# A helical minibinder against an actinomycete SRPBCC protein

The target is an SRPBCC domain-containing protein from Actinomycetes, and the sequence used may represent just one domain of it.

Target sequence: MTSTVPESVTITVSRTFDAAAADLFRLWTDPAKFAGWFGSVPERTTVDAKVGGDWNAVMIYEGNEMVFGGRFQEIDEPSRLVLTFGDDPSSEGSPLTVELAEAAGKTTLTVTQVGPLPEDQIEPATEGWNHFLEAMESQV

The site lies between strands and a helix rich in aromatic residues, bordered by loops that include an acidic stretch. The 78-residue minibinder lays its second helix along this site, while its first helix contacts the rim.

Starting binder: ESEYRAYLRRRRRRLEETLEVALEMLRWYRYYSEEDEDDDDGDRPKINFYILALWIFFLLAELAIVEKKKKKAEEEEQ

Predicted starting complex, target first:
Amino acid sequence: MTSTVPESVTITVSRTFDAAAADLFRLWTDPAKFAGWFGSVPERTTVDAKVGGDWNAVMIYEGNEMVFGGRFQEIDEPSRLVLTFGDDPSSEGSPLTVELAEAAGKTTLTVTQVGPLPEDQIEPATEGWNHFLEAMESQV
Amino acid sequence: ESEYRAYLRRRRRRLEETLEVALEMLRWYRYYSEEDEDDDDGDRPKINFYILALWIFFLLAELAIVEKKKKKAEEEEQ
Repeated sequence: MTSTVPESVTITVSRTFDAAAADLFRLWTDPAKFAGWFGSVPERTTVDAKVGGDWNAVMIYEGNEMVFGGRFQEIDEPSRLVLTFGDDPSSEGSPLTVELAEAAGKTTLTVTQVGPLPEDQIEPATEGWNHFLEAMESQV
Repeated sequence: ESEYRAYLRRRRRRLEETLEVALEMLRWYRYYSEEDEDDDDGDRPKINFYILALWIFFLLAELAIVEKKKKKAEEEEQ
């Protein structure tokens, strides 16, 4: 592995849901709902939704454990969350901002993620968040 | 080597090893996509590709943080 770090990028994706902001917010703070849209093993998904609280999740892919975790930095229910996303709660490198704007009976959820990413990976990562936002519709 | 610098070295190694696994899984995903192109009725597991892309993103972000911390620790010991 080279020690060269790619340039930092910002990925922003959004989706408008026919759901209340509080219900969408709960997808991130309720462990069972988090596991539902994220695709992690429910009994190995934990979420302590408070500032400084940890979250942990495990996905099984073709016999491999993919371990995820982070820590909540901001919680402003039901409109805003900031949490880190990485391999465990000590992760700092890819903070994720989730913002929910409710209007006219619908809610627009926006995810913003900042971090180093090679240019040829920007589209796949963007489509990854779009896919997760689509998955959230089945959970509300 | 201080305990903090030793910690950063171990964390970097763990992240690099995990990234190698993620990249190998991505190479397998691309191989299967090319080999089975004619029978791809949209049932190819797109979730696996998206998961891998985001996993790689998270790992790269963490590696960037560890590299920055290693540089800072080396400068402070001069």

All structures and outcomes here are computed, with each effect resting on a model's interface score rather than a measurement. Each candidate carries one or two binder mutations and is compared with the current lead, initially the starting design.

## The acidic rim and the central helix

The first candidate carries Arg11→Ala in helix 1, and predicted binding is essentially unchanged. Arginine forms salt bridges with the target's Asp87 and Asp88, whereas alanine makes no lasting contact. These bridges seem dispensable here, perhaps because exposed charges are nearly as well satisfied by water. The starting design remains the current lead.

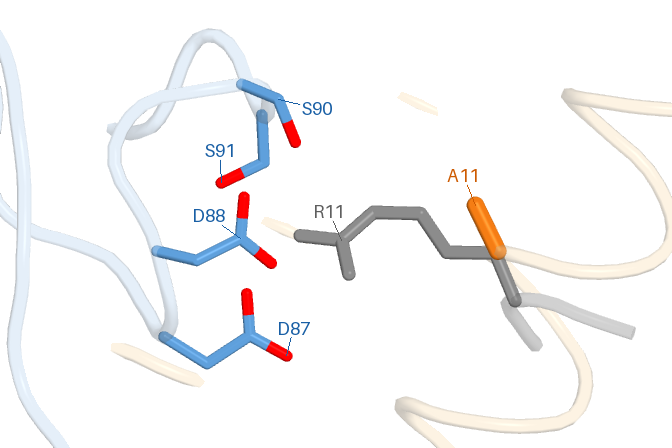
Arg11→Ala near target Asp87 and Asp88, with the old side chain in gray, the new one in orange and target residues in blue. Only one of the repeated predictions is pictured each time, with dashes for its possible hydrogen bonds; only those that persist from model to model count as bonds in the text.

Combining Tyr7→Ser with Ala61→Phe is predicted to destabilize the complex severely. Originally, Tyr7 only grazes target Ser90, while Ala61 in helix 2 nestles against target Gly93, Ser94 and Pro116. The mutant cannot be placed reliably, so there are no new contacts to read. Crowding at position 61 is plausible, though this pair cannot establish it.

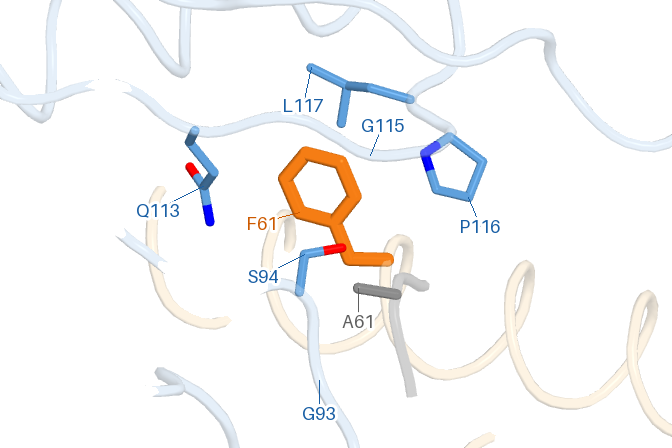
Ala61→Phe among target Gly93, Ser94, Pro116 and their neighbors.

With Arg11→Phe and Leu54→Pro, predicted binding is far weaker. Again no trustworthy arrangement emerges. The pair removes both the Arg11 salt bridges and a leucine seated against target Ala125, Gly128, Trp129 and Phe132. Proline lacks the backbone NH that a helix needs and could distort helix 2, but the phenylalanine may also contribute.

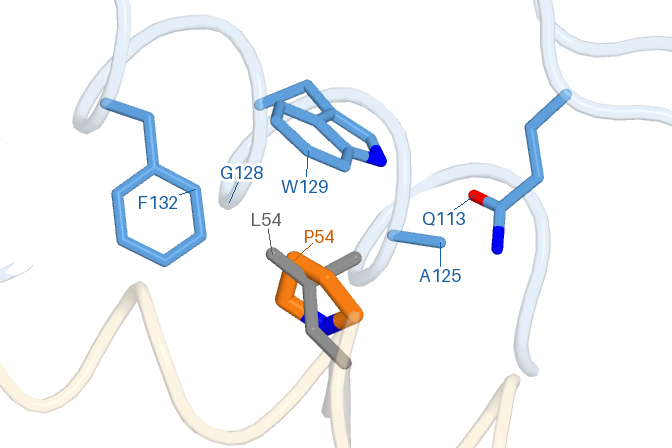
Leu54→Pro opposite target Ala125, Gly128, Trp129 and Phe132.

## The middle of helix 2 and the neighboring rim

Next come Ala53→Tyr and Phe57→Ser, which together are expected to help. Tyrosine keeps the alanine's contact with target Pro124, offering it a broader surface. Phe57 reaches target Ile11, Gln113, Gly115, Leu117 and Ala125, whereas serine only brushes a few nearby residues. Binder Phe58 also gains contact with target Ser94. Removing a bulky ring may let the helix settle better, although neither mutation can be credited alone. This candidate becomes the current lead.

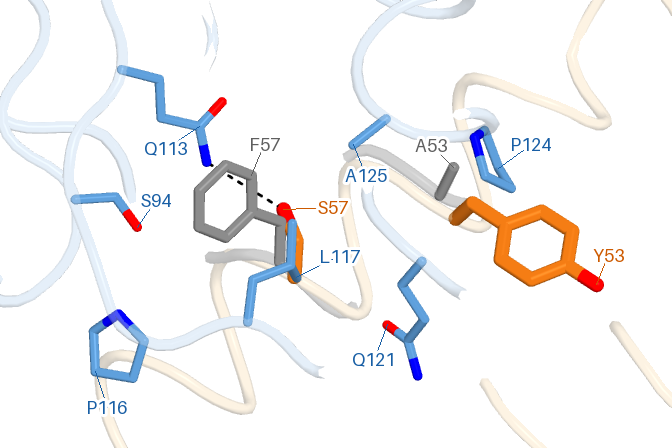
Phe57→Ser and Ala53→Tyr, with target Gln113, Leu117, Gln121 and Pro124.

The candidate with Arg9→Lys and Ser57→Tyr is inferior by the score. Neither residue at position 9 holds a contact with the target. Tyr57 leans on target Leu117, and binder Asn48 gains a hydrogen bond to target His131, but binder Ala61 loses target Gly93. The restored aromatic bulk is the likelier cause, consistent with position 57 preferring something small.

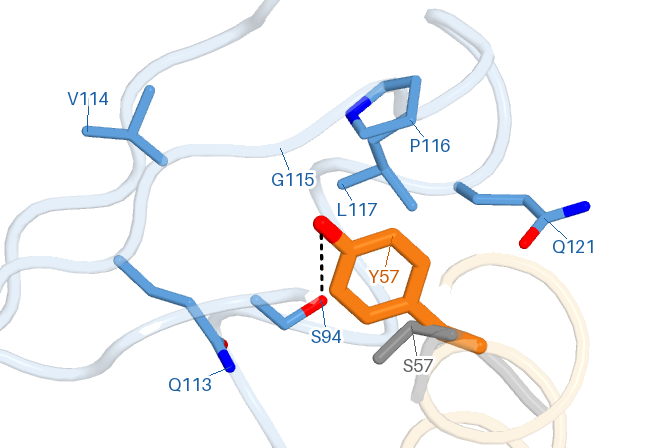
Ser57→Tyr beside target Gln113, Leu117 and Gln121.

Thr18→Lys, alone in helix 1, is predicted to stabilize the complex. Threonine has no persistent partner, but the longer, positive lysine lies against target Asp87 and forms a salt bridge with it. Binder Trp55, Phe58 and Leu60 also pick up contacts with target Asp87, Trp129 and Gln121, respectively. The benefit probably combines charge pairing with better seating of helix 2. Lys18 is carried forward in the current lead.

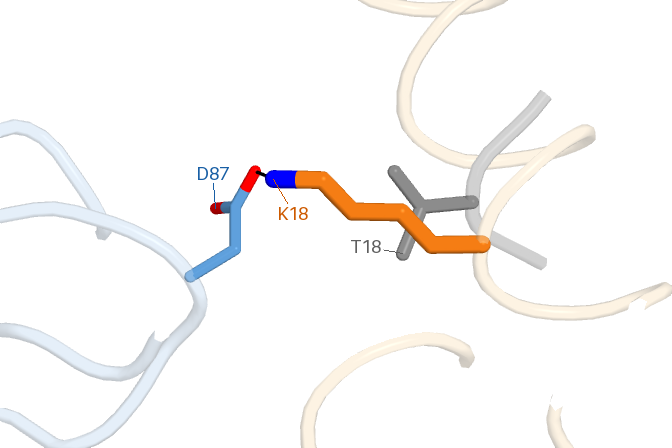
Thr18→Lys next to target Asp87.

## Along helix 2 to the target's loops

Pairing Ile56→Val with Ala61→Asp is expected to hurt considerably. Position 56 only skims target Gln121 with either side chain. Asp61 keeps the alanine's contacts with target Gly93 and Pro116 and adds a hydrogen bond to the backbone of Ser94, but no longer meets Leu117. One hydrogen bond may be poor compensation for stripping water from a carboxylate in this snug spot.

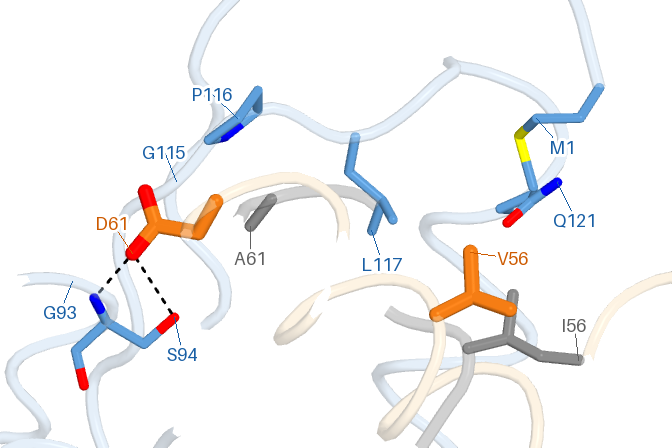
Ala61→Asp and Ile56→Val, with target Gly93, Ser94, Pro116 and Gln121.

Predicted binding is much weaker with Tyr53→Ile and Glu62→Ser. Isoleucine still touches target Pro124. Glu62 rests against target Ser91 and hydrogen-bonds to the backbone of Glu92 and Gly93, while serine manages only a glancing contact with target Asp87. Binder Phe58 also loses target Ser94 and Trp129. Releasing the loop is a likely cause, since a carboxylate suits backbone NH groups, though losing the tyrosine may matter too.

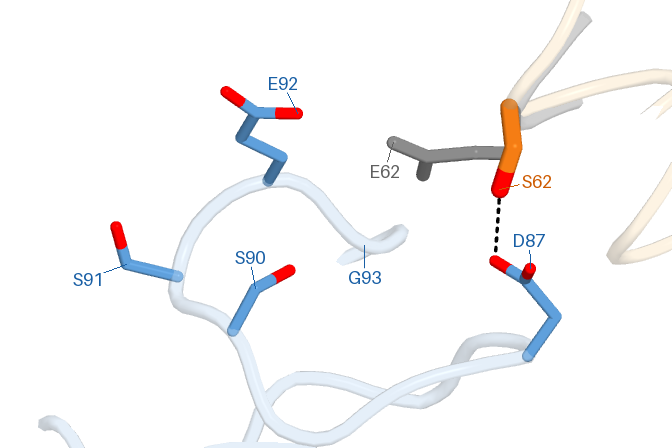
Glu62→Ser beside target Asp87, Ser91, Glu92 and Gly93.

On its own, Ala61→Phe is far inferior by the score. The ring keeps target Pro116 and Leu117, gives up Gly93, and adds Ser94, Gln113 and Gly115. Meanwhile, binder Ser57 loses target Leu117 and binder Phe58 loses target Ser94. The ring appears to make its contacts at its neighbors' expense, suggesting there is little spare room here. It could also account for the earlier result with Tyr7→Ser.

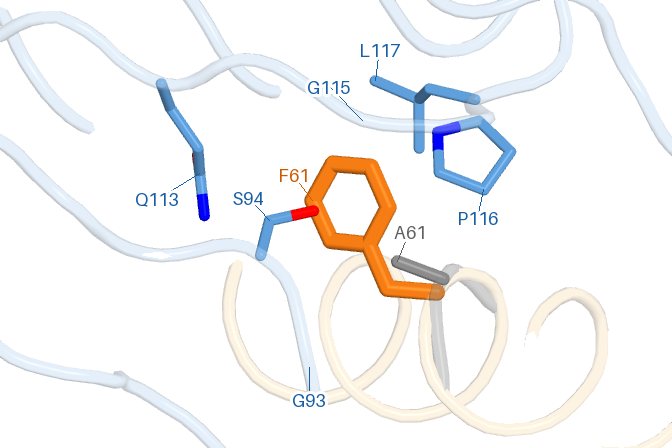
Ala61→Phe with target Ser94, Gln113, Gly115, Pro116 and Leu117.

Two conservative mutations, Ile51→Val and Leu54→Met, are predicted to destabilize the complex. The shorter valine retains target Met59 and Phe132 but no longer reaches Met66. Methionine touches the same target residues as leucine, and binder Arg14 loses its salt bridge to target Asp88. A looser hydrophobic fit, or the cost of ordering a flexible methionine, could be responsible; the contacts do not settle which.

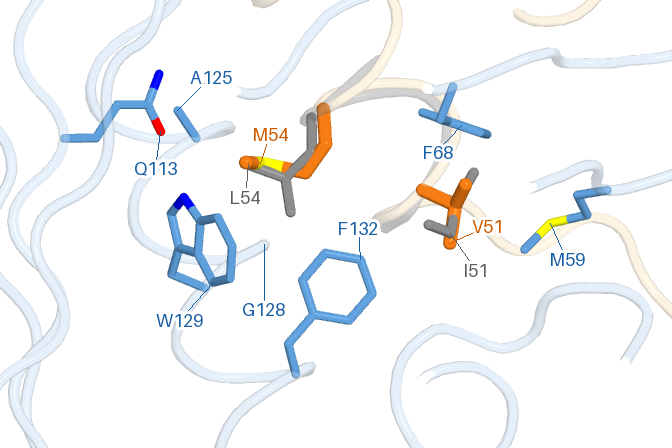
Leu54→Met and Ile51→Val against target Met59, Phe68, Trp129 and Phe132.

Tyr53→Trp together with Glu62→Asn makes predicted binding markedly weaker. Tryptophan keeps target Pro124 and adds Gln121. Asparagine gives up the glutamate's hold on target Ser91, Glu92 and Gly93, hydrogen-bonding instead to the backbone of Phe85. As with serine, a neutral residue at position 62 lets go of the loop, although position 53 has again changed alongside it.

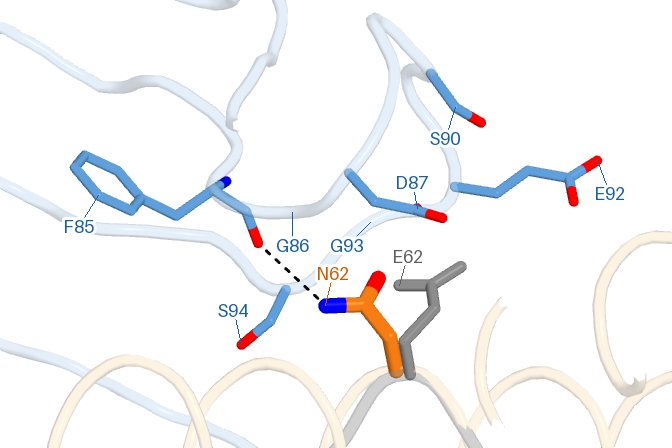
Glu62→Asn near target Phe85, Glu92 and Gly93.

The combination of Ile47→Lys and Glu62→Ile is expected to hurt. Ile47 touches target Phe132, whereas lysine finds no stable partner. Ile62 lies against target Gly86 and Gly93, but its side chain cannot accept the backbone hydrogen bonds. The penalty is smaller than for the serine and asparagine candidates, possibly because nonpolar contact offers some compensation, though the differing companion mutations cloud that comparison.

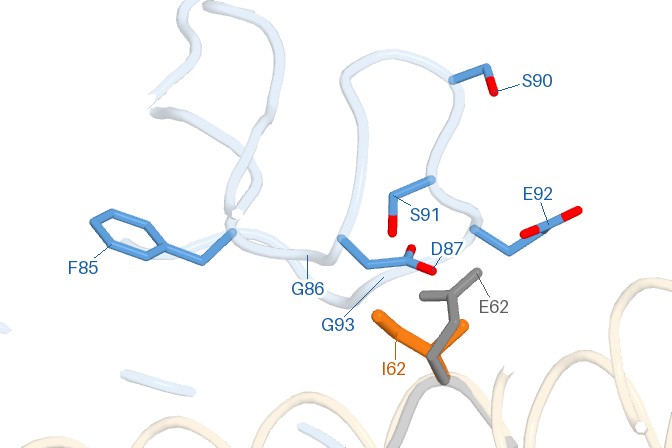
Glu62→Ile beside target Gly86, Ser91, Glu92 and Gly93.

Introducing Leu52→Arg and Ser57→Asp is predicted to destabilize the complex greatly. In the current lead, Leu52 contacts target Tyr61, and Ser57 hydrogen-bonds to target Gln113 while touching Leu117. The mutant has no dependable modelled placement. Both mutations put charges against uncharged parts of the target, which may be costly, but their shares cannot be separated.

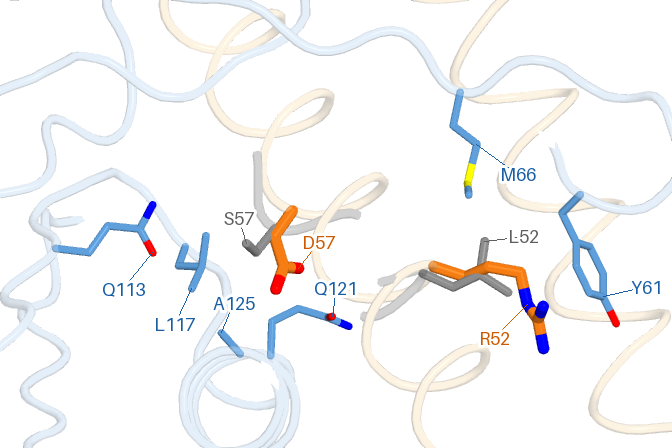
Ser57→Asp and Leu52→Arg, with target Tyr61, Met66, Gln113 and Leu117.

## The acidic loop, the aromatic pocket and the binder's N-terminus

Arg11→Phe by itself leaves predicted binding far weaker. The ring lies against target Asp87 and Ser91, replacing salt bridges to Asp87 and Asp88 and a hydrogen bond to Ser91. Since alanine is tolerated in the starting design, lost charge is probably not the whole explanation. A large nonpolar group may shield the polar loop from water without satisfying it. The earlier result with Leu54→Pro therefore cannot be pinned on proline alone.

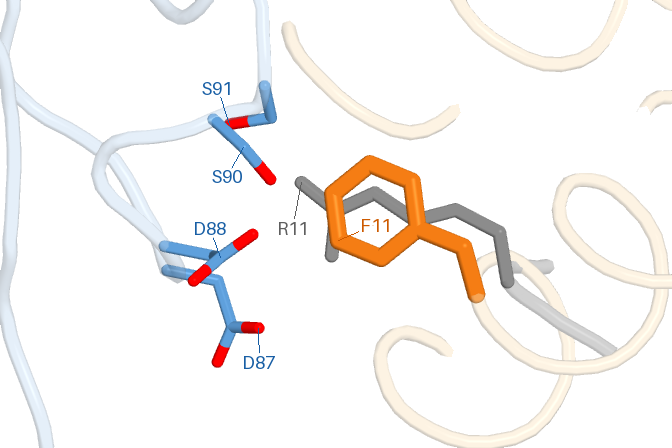
Arg11→Phe near target Asp87, Asp88, Ser90 and Ser91.

A candidate bearing Phe58→Trp and Glu62→Asp is superior by the score. Tryptophan keeps the phenylalanine's contacts with target Phe85, Ser94 and Trp129, adds Phe38 and Phe68, and hydrogen-bonds to Gln113. Aspartate preserves the backbone bonds to target Glu92 and Gly93 and adds a hydrogen bond to Ser91, although it sits near the like-charged Asp87. A better-filled pocket and a retained loop anchor plausibly explain the gain, but neither mutation is tested alone. Both pass into the current lead.

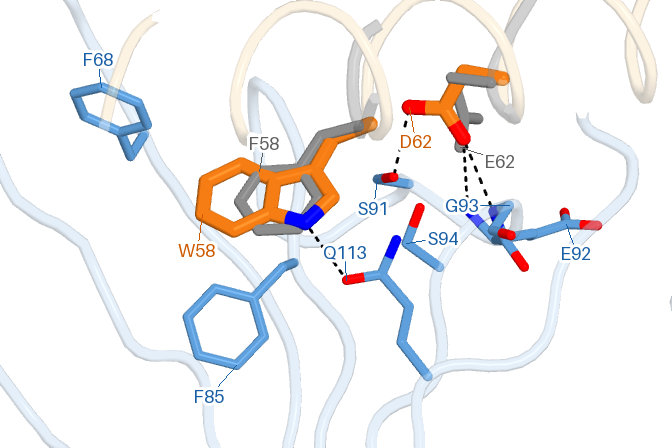
Phe58→Trp and Glu62→Asp, with target Phe68, Phe85, Ser91, Glu92, Gly93 and Gln113.

Glu3→Pro has no appreciable effect on predicted binding. Neither side chain keeps any contact with the target, and proline is generally easier to accommodate in a helix's first turn than in its middle. The current lead stays as it is.

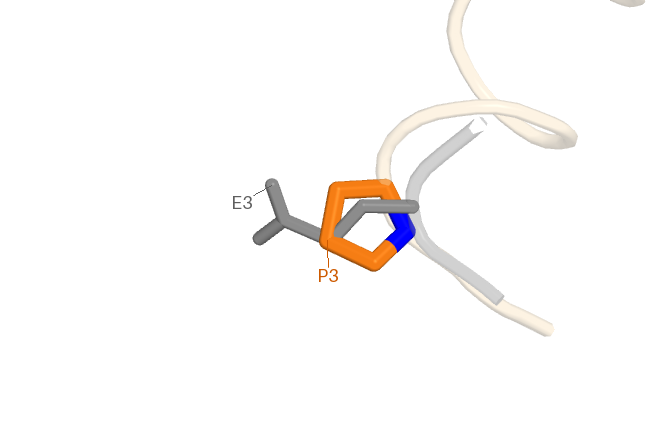
Glu3→Pro, with no target residue close enough to be drawn.

## The assembled interface

The best design overall carries Thr18→Lys, Ala53→Tyr, Phe57→Ser, Phe58→Trp and Glu62→Asp. Its predicted binding is far stronger than that of the starting design, and its interface is modelled with confidence.

Final binder: ESEYRAYLRRRRRRLEEKLEVALEMLRWYRYYSEEDEDDDDGDRPKINFYILYLWISWLLADLAIVEKKKKKAEEEEQ

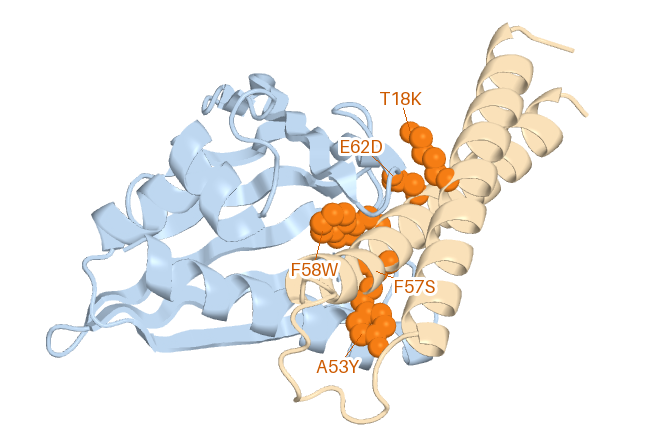
The final complex, with the target in pale blue, the binder in pale orange and side chains that differ from the start as orange spheres.

## What this target wants from a binder

The predictions favor a helix with a well-fitted hydrophobic center. Binder Ile51, Leu54, Trp55 and Trp58 cover the target's aromatic and methionine side chains, with Trp58 also hydrogen-bonding to target Gln113. Binder Tyr53 lies over target Pro124. Beside these large residues, the models prefer small, uncharged ones: serine at binder position 57 and alanine at 61.

At the acidic loop, they favor a carboxylate at binder position 62 to hold the backbone of target Glu92 and Gly93, and a lysine at 18 to pair with target Asp87. Binder Arg11 and Arg14 complement the same acidic patch, though Arg11 appears dispensable in the starting design.

The clearest things to avoid are phenylalanine at binder positions 11 and 61, each predicted to be very harmful alone. Paired mutations also argue, less directly, against bulk at 57, charge at 52, 57 or 61, a neutral residue at 62, and proline in the middle of helix 2.